The target, a 2-iminobutanoate/2-iminopropanoate deaminase from Bacillota, presents a site where acidic and basic side chains lie among a few nonpolar ones, spread over a helix and neighboring loops. A binder has to cover the nonpolar patches while giving the charged groups either a partner or access to water. The binder here is an antibody Fv.

Target sequence: MKKEVFTPKGMKVFGGPVAEAVIAGGFAFVSGQIALDPETGDIIHGTIREETRAALSNLKLLVEEMGASLEDVVKCDVFLSTMKDFDAMNEIYAEFFGTECPPARCGVALELWGGMKIEVGAIVKL

Starting design: VH: EVTLKESGPALVKPTQTLTLTCTFSGFSPDHPVYLLGWIRQPPGKALEWLANIWWDDLKNYNPSLKNRLTISKDTSKNQVVLTMTNMDPVDTATYYCARGALSTQRVWGQGTMVTVSS VL: DIQMTQSPSSLSASVGDRVTITCLASEDIDNLLAWYQQKPGKAPKLLIYAADYLHSGVPSRFSGSGSGTDYTLTISSLQPEDFATYYCQQNYDYPLTFGGGTKVEIK

Predicted structure:
């Protein structure tokens, strides 16, 4: 097998033609994480700080279910609905990743679906 | 199936410390989107937010009541606790526990009435 | 602190009427506004979150609208069970603040 789908057991995921993560070559490629209610699957709306904390916490839970930690995240893609939110997002982001050995990062603003303020993709070294 | 129930004294004397316990069930308090919090309502008056606590113990307090409030949680007992010092008759209210999805209170306890009088 | 001014403080209406309640924030709250219904002796119940999202199990006659500082709760066809006090709450900044409430009385 050249790639492997990972489906988390402890979290409700947003459905559709998308794997929550794909494992290949010793890396996990993680679908965009958002502020999602794990019990209902509903998209949750809050301030940019709240949505960032929720999205990154969901990333952390998913990565831990793979047997890794946030220290093993090598790349984040951060999608914002507006660059006006960048500084507030970045404050929360720094709480999760710190400054000692952070992942590589790409960040852009664009129209996001579902009225959300942030979506975070990641690549994890397993 | 999510439930929240407030418990504590119905009567408190001025200057005493109020301790309220919220016992919850039907969800994990460790999930990052859930906040547990306290709101009060004096008889016949509007609601007033007091405090909340995130899954990772990040705490927020109403600054008008600063230095009087302490919020904590004990996940082994499925409890969140509010402590409010130096009670005064103006603090007479129904006290509600609530669970938020982020800062919006989606599930409320039934409330407990606390009267502050000598 | 963000001040929430809710109007009217009370109203009377007949079953079947369209009822509108307004909530004015003292600064832009980015649509982070919730509406609650409270019946006498009961805890509040969430109706609307993020200005216009209907909470699960809430009848479709309830709707929310607005942006910036001005927000509205609408009941399209008032029912006998809608007799209650309604509160808005901003969830944009701490302290989270409520409006003063609107008591809806049915004629």

Numbering is sequential along each chain, and binder residues are marked VH or VL. All structures and effects on binding come from computation, and none is measured. Each round is compared with the reference, the best design up to that point.

## Round 1: VH W54F and L102A

In the starting design, VH W54 lies against target E50, and VH L102 against target I44 and E50. With both replaced, the binder is predicted to perform about like the reference, and the pair is not adopted. VH F54 has no lasting contact, VH A102 keeps only E50, and VH Y34 loses a hydrogen bond to target E39. The contacts do not explain why these losses cost so little.

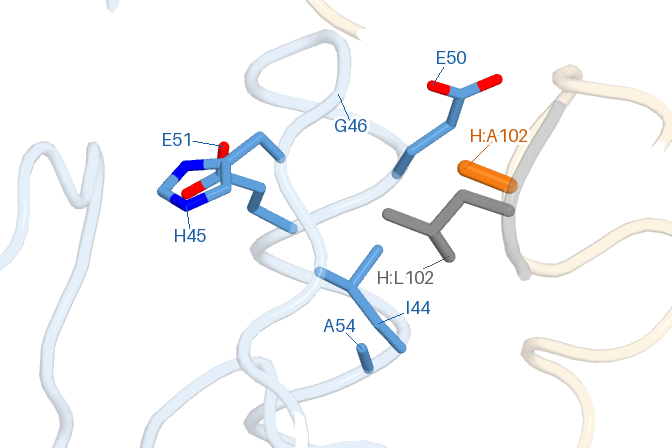
VH L102A near target I44, H45 and E50, with the old side chain gray, the new one orange and target residues blue. Here and below, any dashes link polar atoms that lie close in one sampled model; a bond that most other predictions lack is treated as absent in the text.

## Round 2: VH P32E

VH P32, in CDR-H1, rests on S57 in the target helix. The binder carrying glutamate here falls far short of the reference in predicted binding. It cannot be placed reliably on the target, so its contacts are unknown. Proline restricts the backbone and may hold this loop in shape, while glutamate adds a charge that may be costly to bury.

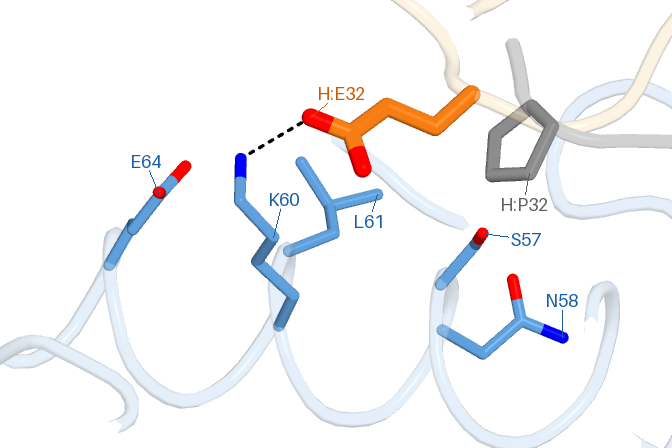
VH P32E with target S57, N58, K60, L61 and E64.

## Round 3: VL D30Y

VL D30, in CDR-L1, forms a salt bridge with target K117. With tyrosine in its place, the binder is expected to bind less well. VL Y30 finds no steady partner, and the missing charge pair is the likely cause.

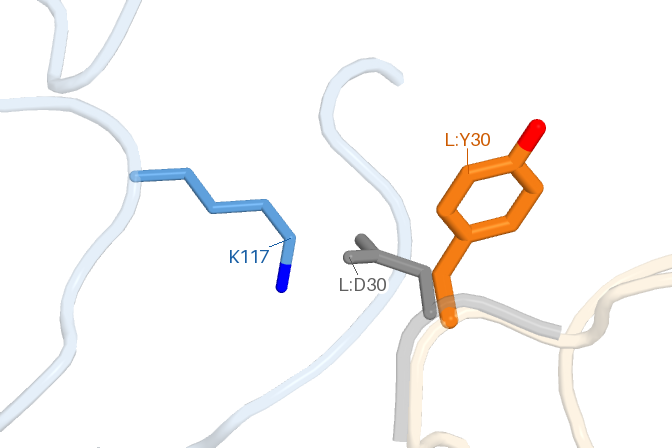
VL D30Y with target K117.

## Round 4: VL L32I and Y92F

VL L32 covers target G46 and T47, while VL Y92, in CDR-L3, only grazes T47. Together, the two replacements appear to hurt modelled binding. VL I32 keeps the same partners and VL F92 settles against T47, but VH A101 loses contact with target I44. These conservative changes may shift how the Fv sits, although neither can be blamed alone.

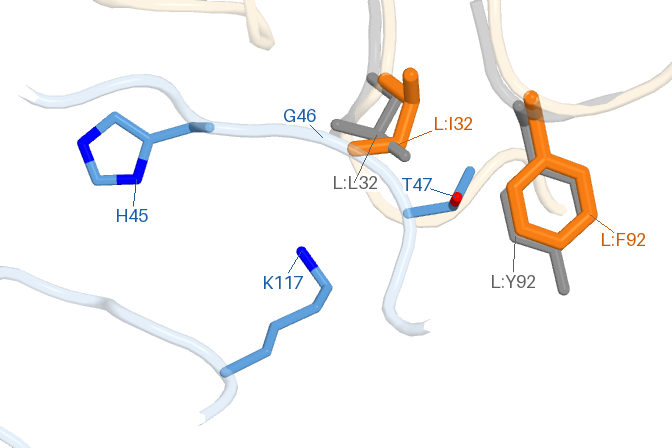
VL L32I and Y92F with target H45, G46, T47 and K117.

## Round 5: VH H31Y and L102A

VH H31 touches target P38 and L61 and hydrogen-bonds to N58, while VH L102 contacts target I44 and E50. The doubly replaced binder is computed to perform much like the reference, which stays unchanged. VH Y31 retains only L61, and VH A102 only E50. VH V33 gains contact with target P38 and A54, which may offset these losses and the approach of VH D56 to the similarly charged target E95.

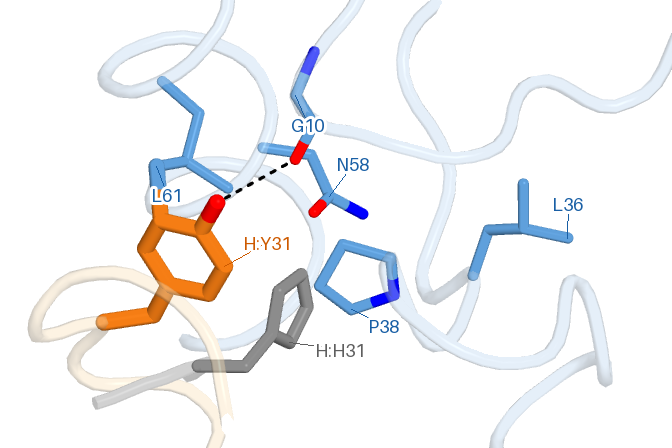
VH H31Y with target P38, N58 and L61.

## Round 6: VH S103H and VL N91K

VH S103, in CDR-H3, hydrogen-bonds to target E50, and VL N91 brushes target T47. The binder carrying histidine and lysine at these positions is predicted to underperform the reference by a wide margin. No dependable bound arrangement emerges. Either larger side chain could crowd the interface, and the serine hydroxyl is gone, but these effects cannot be separated.

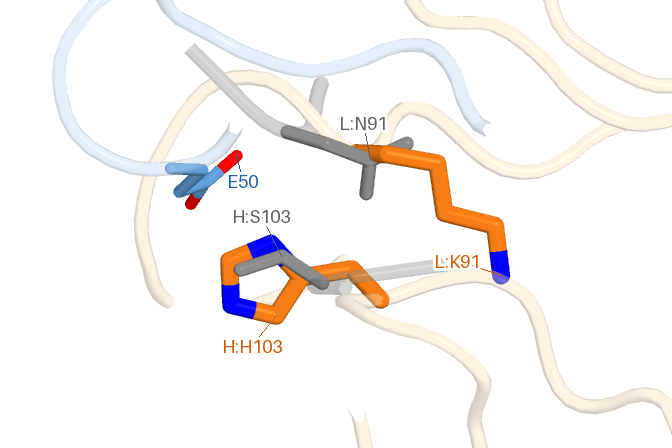
VH S103H and VL N91K with target E50.

## Round 7: VL D30E and L32Y

VL D30 pairs with target K117, and VL L32 lies over target G46 and T47. With both replacements in place, the expected binding is far worse. The position of the Fv on the target becomes uncertain. Glutamate preserves the charge, so size is a plausible problem, whether from the longer acid or from a ring too bulky for the space over G46.

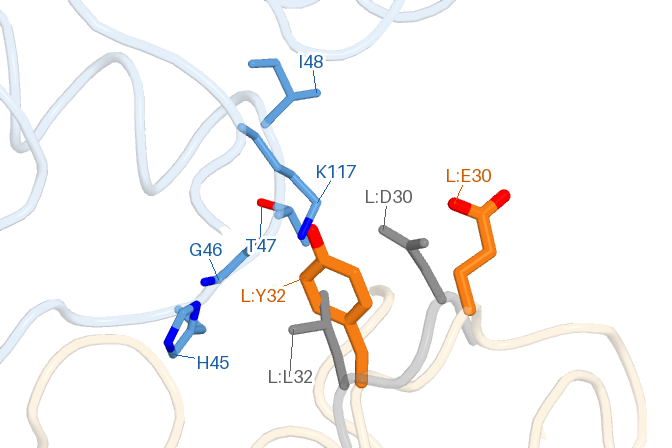
VL D30E and L32Y, laid onto the pose of the reference, with target G46, T47 and K117.

## Round 8: VH L58R

VH L58, in CDR-H2, makes no persistent contact with the target. Arginine here greatly helps predicted binding, and this variant becomes the reference. VH R58 lies against target R53, despite their shared positive charge. Arginines can stack their flat guanidinium groups while water screens the repulsion, which may be happening here.

Changes elsewhere may also contribute. VH V33 reaches target A54, VH L102 adds target H45, and VH Y34 trades its earlier hydrogen bond with target E39 for one to that residue's backbone.

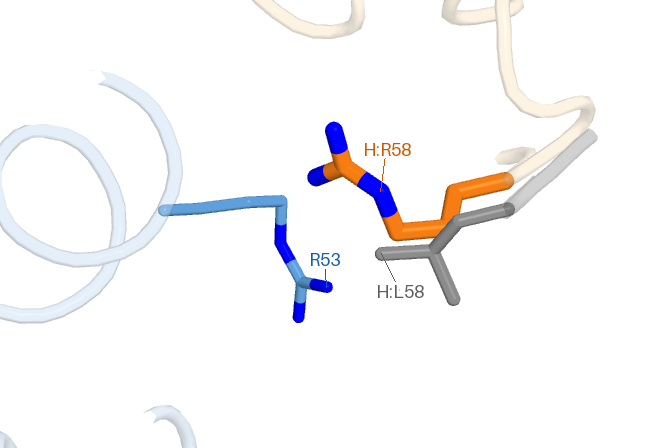
VH L58R with target R53.

## Round 9: VH L36I and A101L

VH L36 has no steady target partner, whereas VH A101, in CDR-H3, touches target I44. With both replaced, the binder is predicted to outperform the reference and takes its place, carrying VH R58 along. VH L101 spans target I44 and D37, and VH I36 still makes no lasting contact. VH V33 gains target P38, while packing is lost between VH Y34 and target D37 and between VL Y49 and target H45. Fuller coverage by the leucine is a plausible reason for the gain, but an indirect effect of VH I36 cannot be excluded.

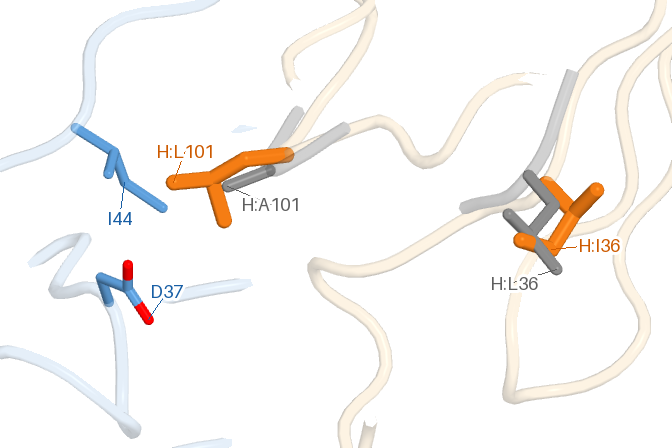
VH A101L and L36I with target D37 and I44.

## Round 10: VH H31Y

In the current reference, VH H31 contacts target P38 and hydrogen-bonds to N58. The binder carrying tyrosine as its only new change underperforms the reference in computed binding. VH Y31 touches target P38 and L61 but lacks the bond to N58. VH V33 also loses P38, and VH Y34 its bond to the target E39 backbone. Histidine probably fits this polar spot better, and the compensation by VH V33 suggested in round 5 is absent here.

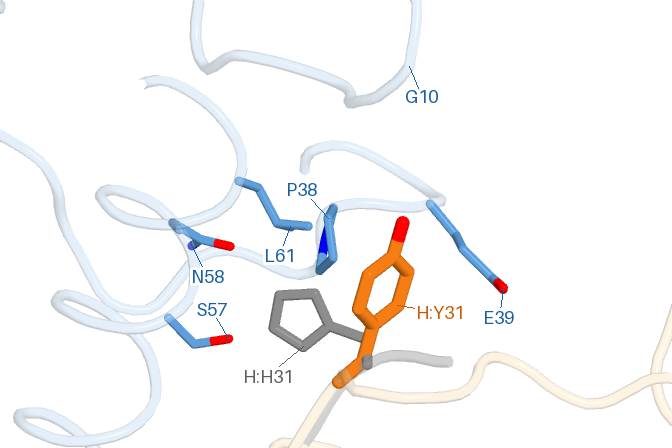
VH H31Y with target P38, E39, N58 and L61.

## Round 11: VH N60Y and L102A

VH N60, in CDR-H2, has no regular target contact, while VH L102 now sits against target I44, H45 and E50. With both replacements in place, the binder is expected to bind more weakly. VH Y60 finds no partner, and VH A102 only skims the surface. VH V33 loses target P38, although VH P32 gains target R53 and VH Y34 regains packing with target D37. The shortened side chain at VH 102 is the likelier cause, though this pair does not isolate it.

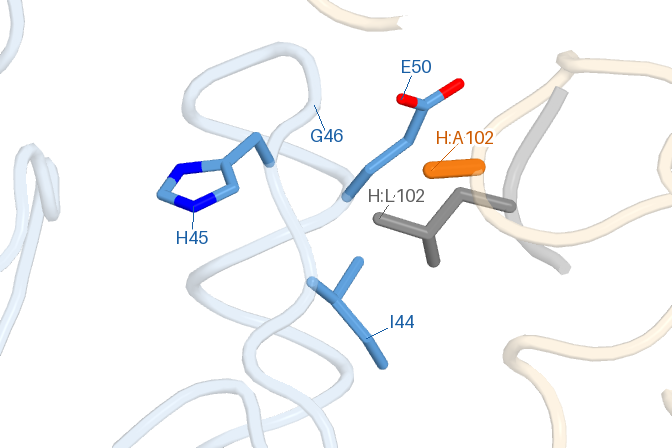
VH L102A with target I44, H45, G46 and E50.

## Round 12: VH L102A

VH L102, with the same contacts to target I44, H45 and E50, is now replaced alone. Alanine appears to hurt predicted binding. It keeps only E50, and the shifts elsewhere repeat those of round 11. The leucine probably supplies useful nonpolar cover. Its removal may be tolerated in rounds 1 and 5 because it does not yet reach H45 there, or because the accompanying replacements mask the cost.

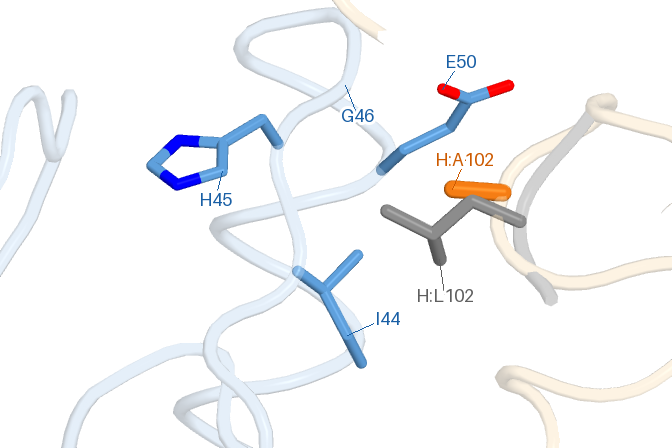
VH L102A alone, with target I44, H45, G46 and E50.

## Round 13: VH W55M

VH W55, in CDR-H2, does not steadily engage the target. With methionine, the binder is predicted to perform about like the reference, and the change is not kept. VH M55 is similarly unengaged, which probably explains the tolerance.

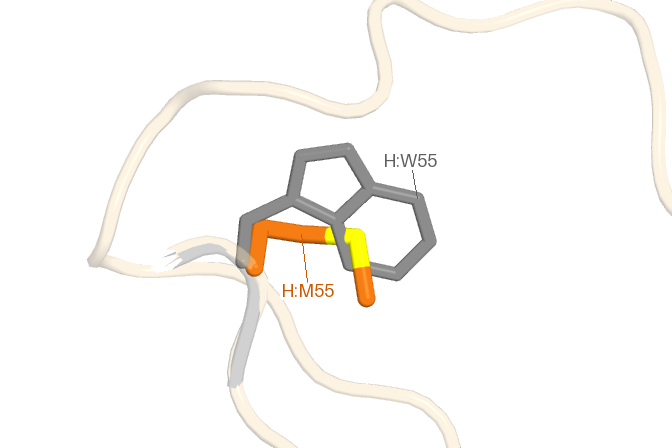
VH W55M, with no target residue near enough to be drawn.

## Round 14: VH R58Y and R99Y

VH R58 lies against target R53, and VH R99, in CDR-H3, forms a salt bridge with target E39. The binder carrying both tyrosines falls far below the reference in modelled binding. VH Y58 only grazes R53, and VH Y99 scarcely reaches target D37. VH Y34 also loses target P38 and its bond to the E39 backbone. Losing either arginine interaction could matter, and their shares remain unresolved.

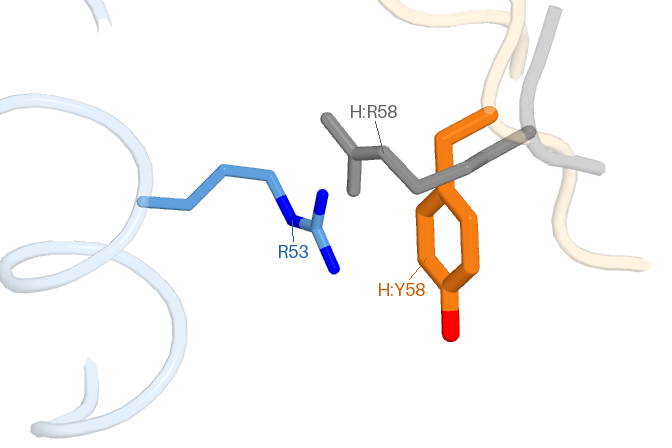
VH R58Y with target R53.

## The resulting design

The best design is that of round 9, carrying VH L36I, L58R and A101L. It is predicted to bind far better than the start, and its interface is modelled with confidence.

Final design: VH: EVTLKESGPALVKPTQTLTLTCTFSGFSPDHPVYLIGWIRQPPGKALEWLANIWWDDRKNYNPSLKNRLTISKDTSKNQVVLTMTNMDPVDTATYYCARGLLSTQRVWGQGTMVTVSS VL: DIQMTQSPSSLSASVGDRVTITCLASEDIDNLLAWYQQKPGKAPKLLIYAADYLHSGVPSRFSGSGSGTDYTLTISSLQPEDFATYYCQQNYDYPLTFGGGTKVEIK

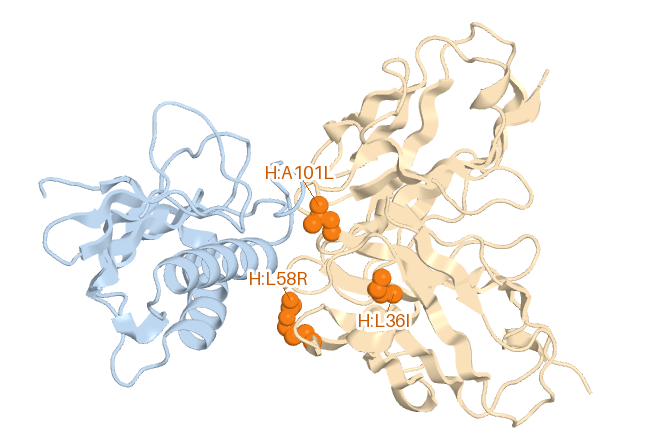
The final complex, with the target pale blue, the binder pale orange and the VH L36I, L58R and A101L side chains as orange spheres.

The predictions favor aliphatic cover around target I44 and H45, supplied by leucine at VH 102 and probably at VH 101, the latter tested only alongside VH I36. They strongly favor arginine over leucine at VH 58, beside target R53, despite the like charges. Among polar contacts, they favor aspartate at VL 30 for target K117 and histidine at VH 31 for target N58. Paired replacements also suggest keeping arginine at VH 99 for target E39, serine at VH 103 for target E50, and leucine at VL 32 over target G46 and T47.

The predictions argue against exchanging VH P32 for glutamate, trading salt bridges for aromatic rings and, less certainly, adding bulk near target G46, T47 and E50.